Designing a Minibinder for a DUF86 Protein

The target is a DUF86 domain-containing protein from Gammaproteobacteria. Its site spans helices and loops, with hydrophobic side chains flanked by charged ones.

Target sequence: MDDTYIFSLREHLAGLKSELQGLTEITEERVLSRYEYRASERTLQVLIEACIGIAKHWCYALNKVAPADAYSAFEKLSQQGVESVNEVPWRKIIGMRNALVHDYLNIEPEIIRAVIKKATYSALFDFAESGLNQLEKIFNR

The starting minibinder, 92 residues long: GLSPAERFAEALDDLVERNGFMFDPEERRALQEYARKVKDILAQRDDGDPATARLRDEAMDALLEAIVLMLAGKSDDARRVMEDALERVRAQ

Predicted structure:
């Protein structure tokens, strides 16, 4: 992972943040349209995938061993004292991602609407930004 | 076919059962207990009373809020929201 990748991922996260915050603002005035709801699902999925990717790179940077899966990446970071990972219940968030990508596990739409309305996704951005800051520090040493 | 009370009960159960896989056993039990208690209390009310419909909506909203709080890692707050909703439903 180099400075170009970190920069590109920061720009990607900024775009996702702008999209989700815009959707949250809409929910303050009216119900999301069918298309806006679908955008919410997709944007949340992409955000969670970005967090998983960051966690895996961070885990590798600290241990020099690639984690086996998303859960193990977050668990390893927690075991190594990375406090920012403890601010999010990653087992639950990964479960939500799995429901979003599997047609037969359809998550209840009212849960997605509530996540958007309450801006629950904000903690994921906090983790992602913290992770990129740490990776940048590690890379630039 | 289904009465308002029966539709409400089914919607509560569906919400808990379809999403229970995301939560640990204690959280699942808390959601299930809340749903059971709310159904039991509201089943005793006049199904046609507009106040009963309002209480169903409030109980559903509290369940949704609790789920979102659990997804945020705030399970104690989630339990408090459900307990407060139960007290409001009991008081009516």
């Amino acid at each position: 992972m180099d400075d170009t990748y970190i920069f590109s991922l920061r720009e990607h996260l900024a775009g996702l943040k702008s999209e989700l915050q815009g959707l949250t603002e809409i929910t303050e005035e009216r119900v999301l349209s069918r298309y806006e709801y679908r955008a919410s699902e997709r944007t949340l999925q992409v955000l969670i995938e970005a967090c998983i990717g960051i966690a895996k790179h961070w885990c590798y940077a600290l241990n020099k061993v690639a984690p086996a899966d998303a859960y193990s990446a977050f668990e390893k970071l927690s075991q190594q004292g990375v406090e920012s990972v403890n601010e999010v219940p990653w087992r639950k968030i990964i479960g939500m991602r799995n429901a979003l990508v599997h047609d037969y596990l359809n998550i209840e739409p009212e849960i997605i609407r509530a996540v958007i309305k309450k801006a629950t996704y904000s903690a994921l951005f906090d983790f992602a930004e913290s992770g990129l800051n740490q990776l940048e520090k590690i890379f630039n040493r | 076919g289904l009465s308002p009370a029966e539709r409400f009960a089914e919607a509560l159960d569906d919400l808990v059962e379809r999403n229970g896989f995301m939560f640990d056993p204690e959280e699942r039990r808390a959601l299930q207990e809340y749903a059971r208690k709310v159904k039991d209390i509201l089943a005793q009310r006049d199904d046609g009373d507009p106040a009963t419909a309002r209480l169903r909506d409030e109980a559903m909203d509290a369940l949704l809020e609790a789920i979102v709080l659990m997804l945020a890692g705030k399970s104690d707050d989630a339990r408090r929201v459900m307990e407060d909703a139960l007290e409001r439903v009991r008081a009516q």

The binder's first and third helices cover target residues including Gly95, Met96, Ile107 and Ile111, while salt bridges reach the target's Lys92 and Glu108. Every structure and outcome here comes from computation, with nothing measured at the bench. Each candidate is made by editing the best design so far, so edited residues always belong to the binder.

1. Say we put proline in place of Phe21 and aspartate in place of Glu27. Gain, loss, or no real change in binding? Prediction: a large loss. Phe21 rests on the target's Gly95 and Ala99, and Glu27 pairs with its Lys92. The candidate has no reliable bound structure. Proline may disturb the first helix, and the shorter aspartate may struggle to reach the lysine.

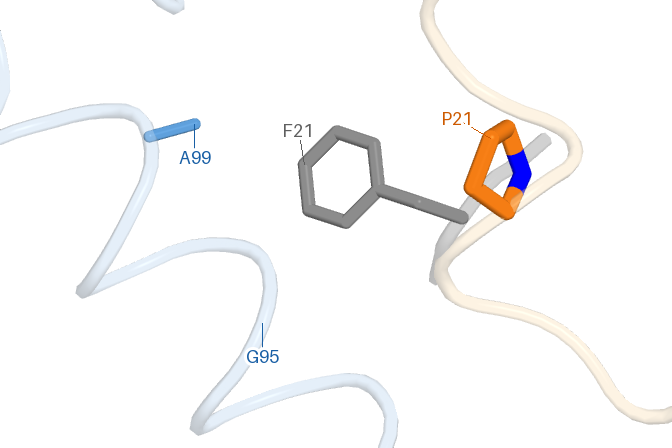
Proline in place of Phe21, overlaid on the earlier pose, with the old side chain gray, the new orange, and target Gly95 and Ala99 blue. The close-ups each come from a single predicted structure, whose polar contacts are dashed; a bond that most other predictions lack is treated as absent in the text.

2. With tyrosine in place of Phe23 and lysine in place of Leu64, is binding tightened or loosened? Prediction: loosened, by the look of it. Phe23, in a loop, lies against target Lys92, and Leu64, on the third helix, against target Glu110 and Ile111. The new contacts are uncertain, but both edits add polarity, which may spoil this packing.

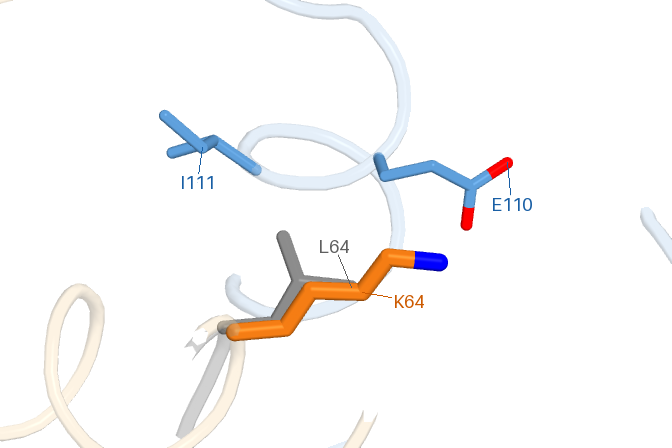
Lysine in place of Leu64, with target Glu110 and Ile111.

3. Would a candidate with only arginine in place of Leu64 beat the best design so far? Prediction: probably not; it would fall short. Leucine's packing gives way to no dependable arrangement. Although arginine could in principle pair with target Glu110, the neighboring Ile111 seems to call for a hydrophobic partner.

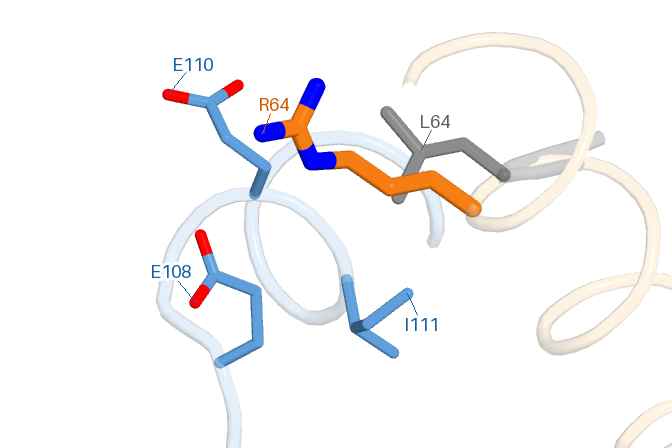
Arginine in place of Leu64, with target Glu108, Glu110 and Ile111.

4. Does isoleucine in place of Gly73 help or harm binding? Prediction: it harms, greatly. This loop glycine only grazes target Pro89, and the candidate cannot be placed reliably, so contacts do not explain the loss. Perhaps the loop needs a backbone shape that glycine adopts easily.

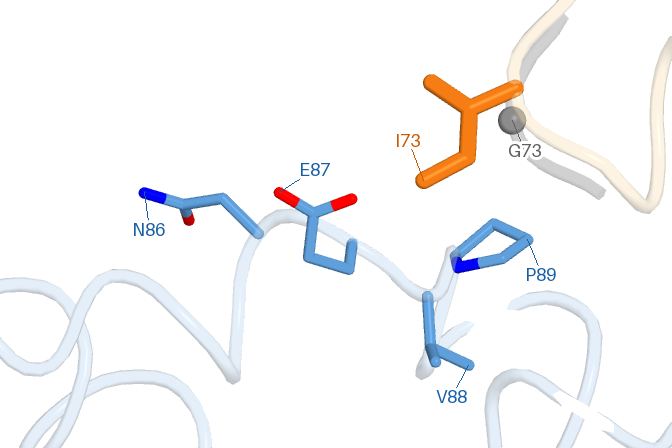
Isoleucine in place of Gly73, with target Asn86, Glu87, Val88 and Pro89.

5. Suppose we put alanine in place of Glu27 and tyrosine in place of Leu64. Gain, loss, or no change? Prediction: a large loss. Alanine cannot keep the second helix's salt bridge to target Lys92, and tyrosine may be too bulky beside target Ile111. No clear complex emerges, and either edit could be responsible.

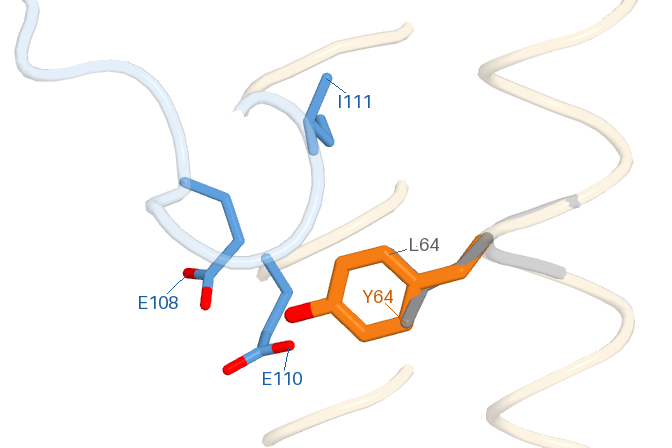
Tyrosine in place of Leu64, overlaid on the earlier pose, with target Glu108, Glu110 and Ile111.

6. With tyrosine in place of Met22 and glutamate in place of Leu71, does binding tighten or loosen? Prediction: it loosens sharply. Met22 fits against the target's Gly95, Met96 and Ile107, and Leu71 against its Lys92. The new geometry is unresolved, but a rigid ring may fit less well than flexible methionine, and glutamate sacrifices hydrophobic surface.

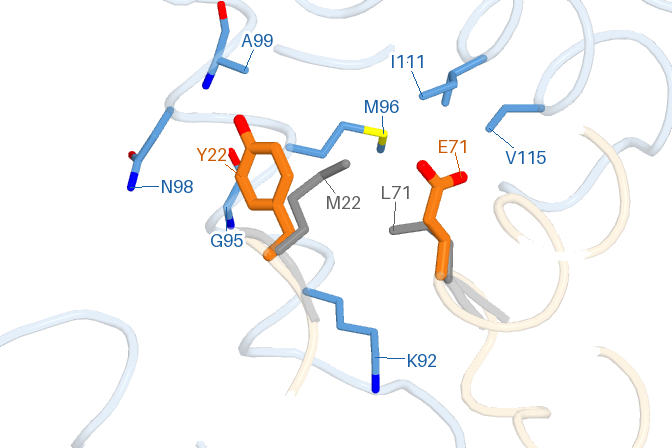
Tyrosine in place of Met22 and glutamate in place of Leu71, overlaid on the earlier pose, with target Lys92, Gly95 and Met96.

7. Built with isoleucine in place of Glu27 and glutamine in place of Leu64, would the binder do better? Prediction: probably not; it would fall far short. The charge facing target Lys92 disappears, and a polar amide replaces the leucine on target Ile111. Either might explain why the candidate finds no convincing fit.

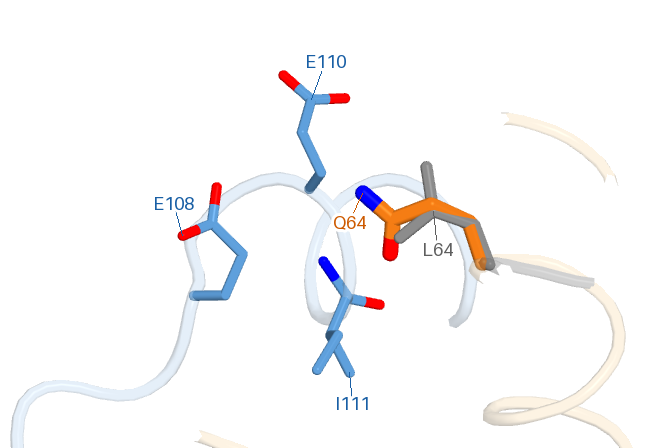
Glutamine in place of Leu64, overlaid on the earlier pose, with target Glu108, Glu110 and Ile111.

8. Do leucine in place of Met70 and serine in place of Ala72 help or harm? Prediction: they help, and both are carried forward. On the third helix, Met70 only brushes target Pro89 and Lys92, whereas leucine packs against that lysine. Serine stays as peripheral as alanine. Elsewhere, binder Arg18 gains a hydrogen bond to the backbone of target Asn106, while binder Val68 loses its packing with target Lys118 and Thr120. Leucine's closer fit may contribute, but neither edit is tested alone.

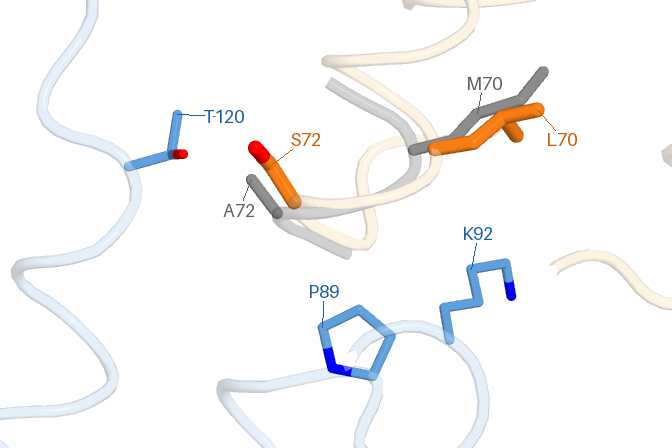
Leucine in place of Met70 and serine in place of Ala72, with target Pro89, Lys92 and Thr120.

9. Say we engineer phenylalanine in place of both Asn19 and Met22. Gain, loss, or no change? Prediction: a large loss. These first-helix residues meet target Ile111 and the patch around target Met96, respectively. The candidate's placement is uncertain; the rings may crowd the surface despite being hydrophobic.

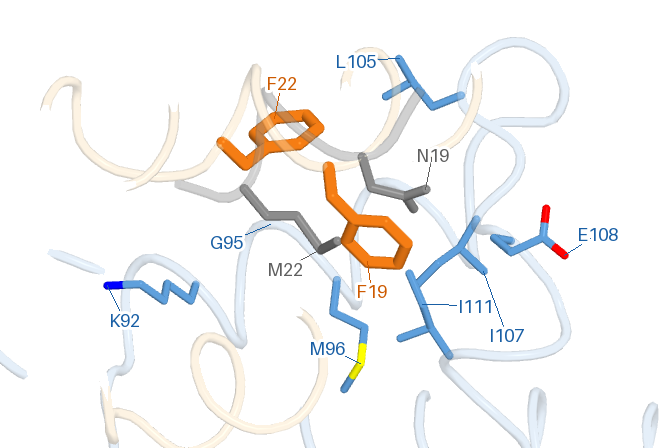
Phenylalanine in place of Asn19 and Met22, overlaid on the earlier pose, with target Met96, Ile107 and Ile111.

10. With histidine in place of Leu15 and serine in place of Met22, is binding tighter or looser? Prediction: much looser, it seems. Leu15 lies against target Glu108 and Ile111. No trustworthy complex results, plausibly because histidine is more polar and serine too small to cover target Met96 and Ile107 as methionine does.

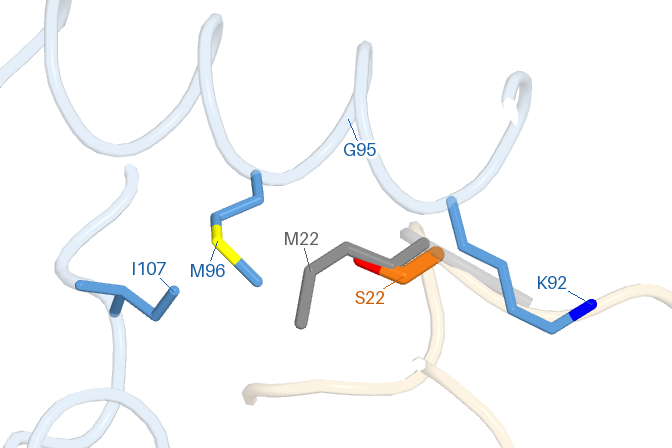
Serine in place of Met22, with target Lys92, Gly95, Met96 and Ile107.

11. Would threonine in place of Asn19 and proline in place of Glu65 beat the best design so far? Prediction: probably not; they would trail badly. Asn19 touches target Ile111, while Glu65 has no steady partner. The new contacts are unknown, but threonine may fit poorly, and proline could distort the third helix without touching the target.

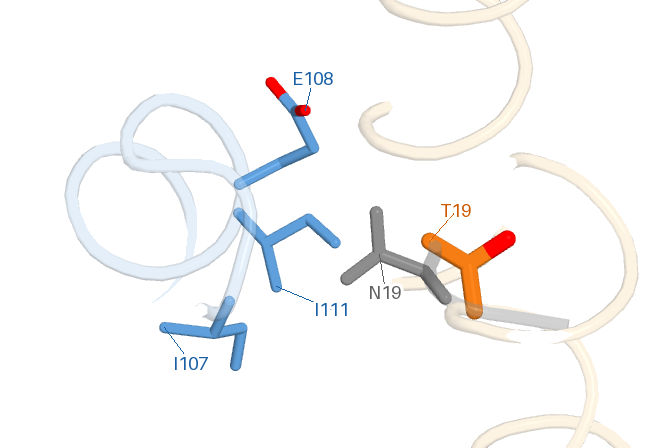
Threonine in place of Asn19, with target Ile107, Glu108 and Ile111.

12. Plainly, do proline in place of Phe23 and glutamine in place of Leu64 help or harm? Prediction: they harm, severely. Phe23 leans on target Lys92, and Leu64 now only on target Glu110. Both edits remove hydrophobic surface, which may be why no credible bound arrangement appears.

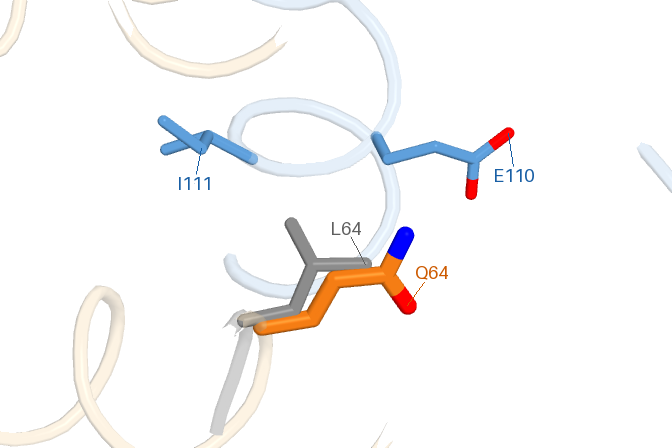
Glutamine in place of Leu64, overlaid on the earlier pose, with target Glu110 and Ile111.

13. Suppose we put aspartate in place of Ser72. Gain, loss, or no real change? Prediction: a loss. Serine skims target Pro89 and Thr120. Aspartate packs against Thr120, but binder Arg18 loses its hydrogen bond to target Asn106. A closer local contact may thus carry a cost elsewhere.

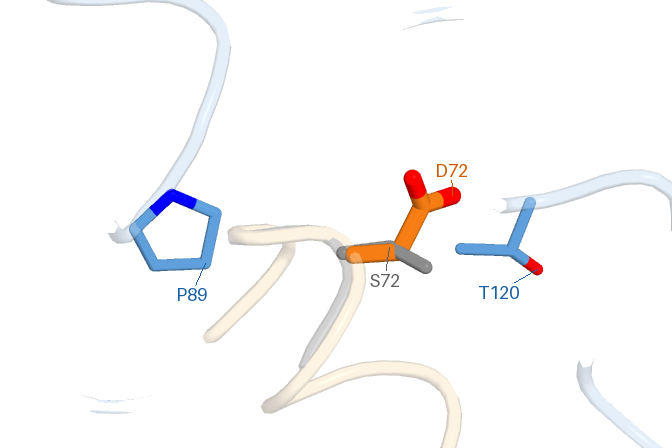
Aspartate in place of Ser72, with target Pro89 and Thr120.

14. With histidine in place of Arg18 and methionine in place of Gly73, is binding tightened or loosened? Prediction: greatly loosened. Arg18 hydrogen-bonds to target Asn106 and forms a salt bridge with target Glu108. Histidine lacks its reach and dependable charge, and the glycine near target Pro89 is also gone. Either could account for the candidate's uncertain placement.

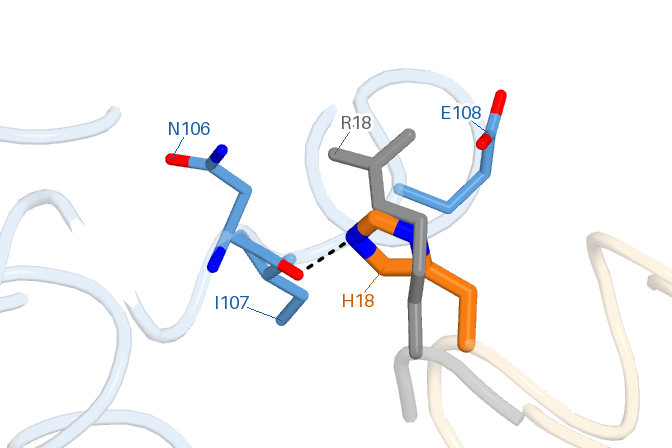
Histidine in place of Arg18, with target Asn106, Ile107 and Glu108.

15. Assuming we build in asparagine in place of Arg18 and tyrosine in place of Leu71, would binding improve? Prediction: probably not; it would be far weaker. Neutral asparagine cannot form the salt bridge to target Glu108, and tyrosine may crowd leucine's spot against target Lys92. There is no reliable structure to check either idea.

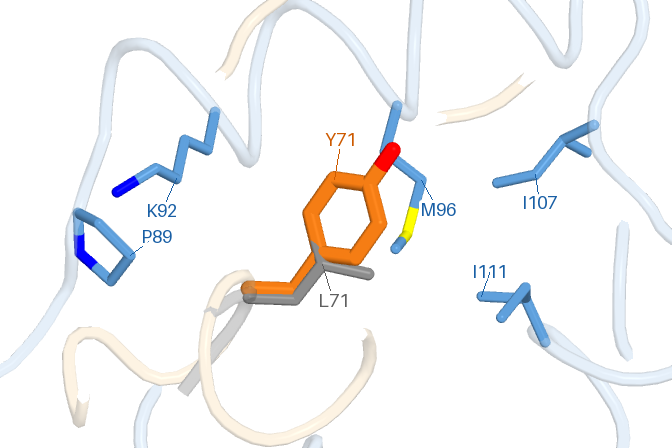
Tyrosine in place of Leu71, with target Pro89, Lys92 and Met96.

16. Do isoleucine in place of Leu15 and aspartate in place of Glu65 help or harm? Prediction: they help, and both are kept. Ile15 retains the contact with target Glu108 but gives up target Ile111. Asp65 forms a salt bridge with target Lys118, where glutamate had no steady contact. That bridge is a plausible source of the gain, though the edits cannot be separated.

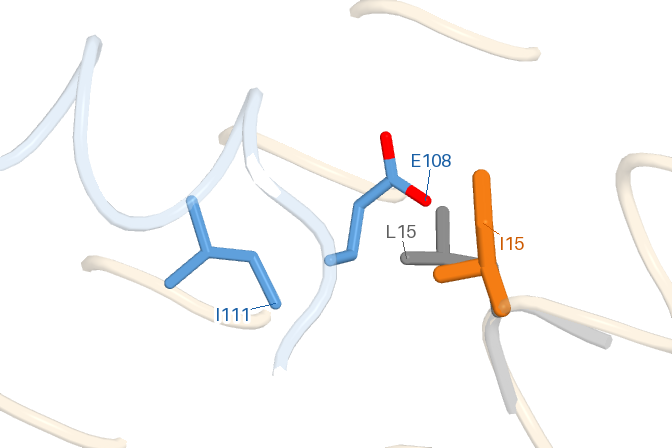
Isoleucine in place of Leu15, with target Glu108 and Ile111.

17. Say we put threonine in place of Asn19 and glutamine in place of Glu27. Gain, loss, or no change? Prediction: a large loss. Asn19 now hydrogen-bonds to the backbone of target Glu108 besides touching target Ile111. The candidate's contacts are unresolved, but threonine may miss that bond, and glutamine lacks the charge to pair with target Lys92.

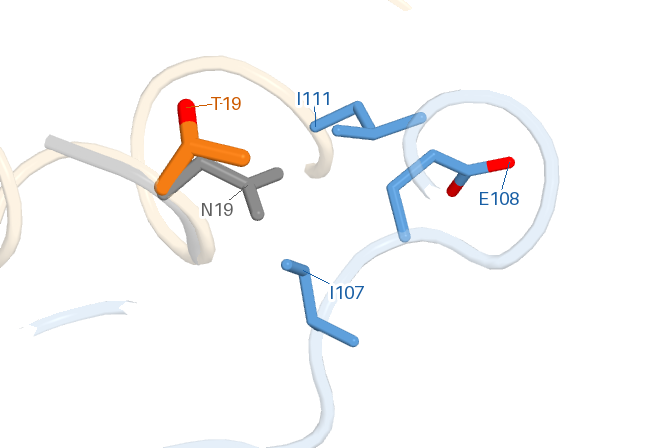
Threonine in place of Asn19, overlaid on the earlier pose, with target Ile107, Glu108 and Ile111.

18. With aspartate in place of Val68 and tyrosine in place of Gly73, does binding tighten or loosen? Prediction: it loosens drastically. Val68 sits against target Ala114 and Thr120, where burying a charge is probably costly. Replacing the glycine beside target Pro89 may again strain the loop. No well-defined complex emerges.

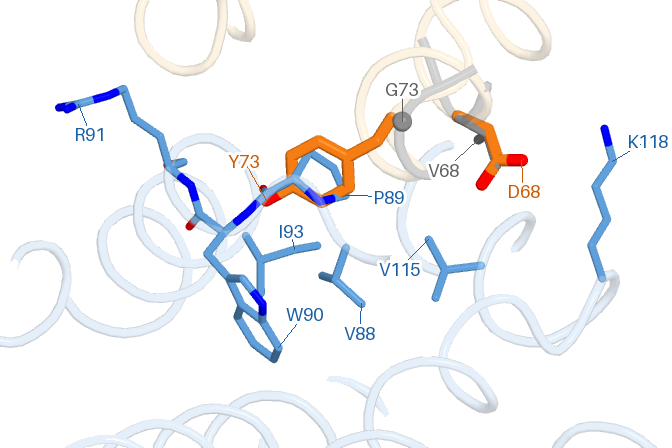
Aspartate in place of Val68 and tyrosine in place of Gly73, overlaid on the earlier pose, with target Pro89, Val115 and Lys118.

19. Would isoleucine in place of Leu64 beat the best design so far? Prediction: most likely yes, by a wide margin, and the edit is kept. Leucine packs only against target Glu110; isoleucine also reaches target Ile111, and binder Val68 gains contact with target Val115. Branching closer to the backbone seems to improve the fit while keeping the position hydrophobic.

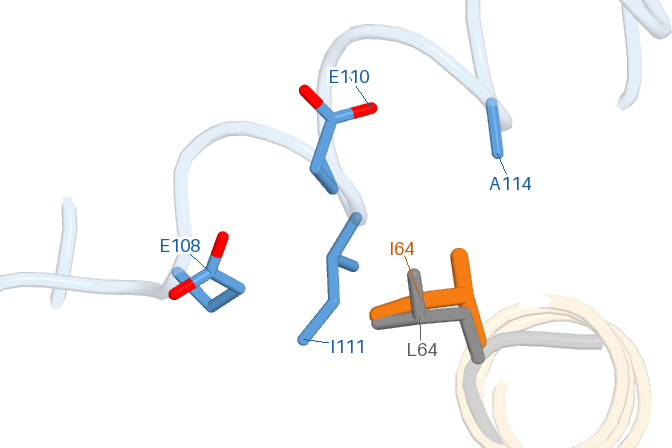
Isoleucine in place of Leu64, with target Glu108, Glu110, Ile111 and Ala114.

This last candidate is the best overall. It carries Ile15, Ile64, Asp65, Leu70 and Ser72, has a confidently modelled interface, and is predicted to bind far better than the start.

Final sequence: GLSPAERFAEALDDIVERNGFMFDPEERRALQEYARKVKDILAQRDDGDPATARLRDEAMDALIDAIVLLLSGKSDDARRVMEDALERVRAQ

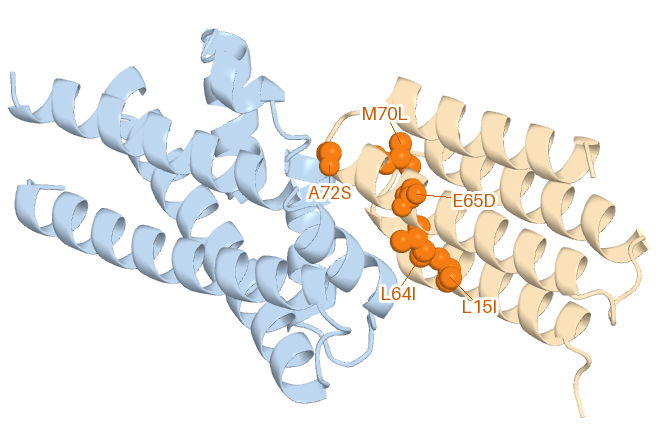
The final complex, with the target pale blue, the binder pale orange, and side chains that differ from the start as orange spheres.

What, then, does this target want? The predictions favor closely fitted hydrophobic side chains: binder Ile64 and Ile67 on target Ile111, Val68 on target Val115, Phe21 and Met22 around target Gly95, and Phe23 and Leu71 along target Lys92. Around these, they favor arginine at binder position 18 for target Asn106 and Glu108, asparagine at 19 for the backbone of target Glu108, glutamate at 27 for target Lys92, and aspartate at 65 for target Lys118, with Ile15 resting on target Glu108.

They disfavor positive charge at binder position 64, aspartate at 72 and bulk in place of Gly73. Less certainly, since those edits come in pairs, they also argue against proline in the helices, new aromatic rings at the interface, polar replacements for packing residues, and giving up the salt bridges.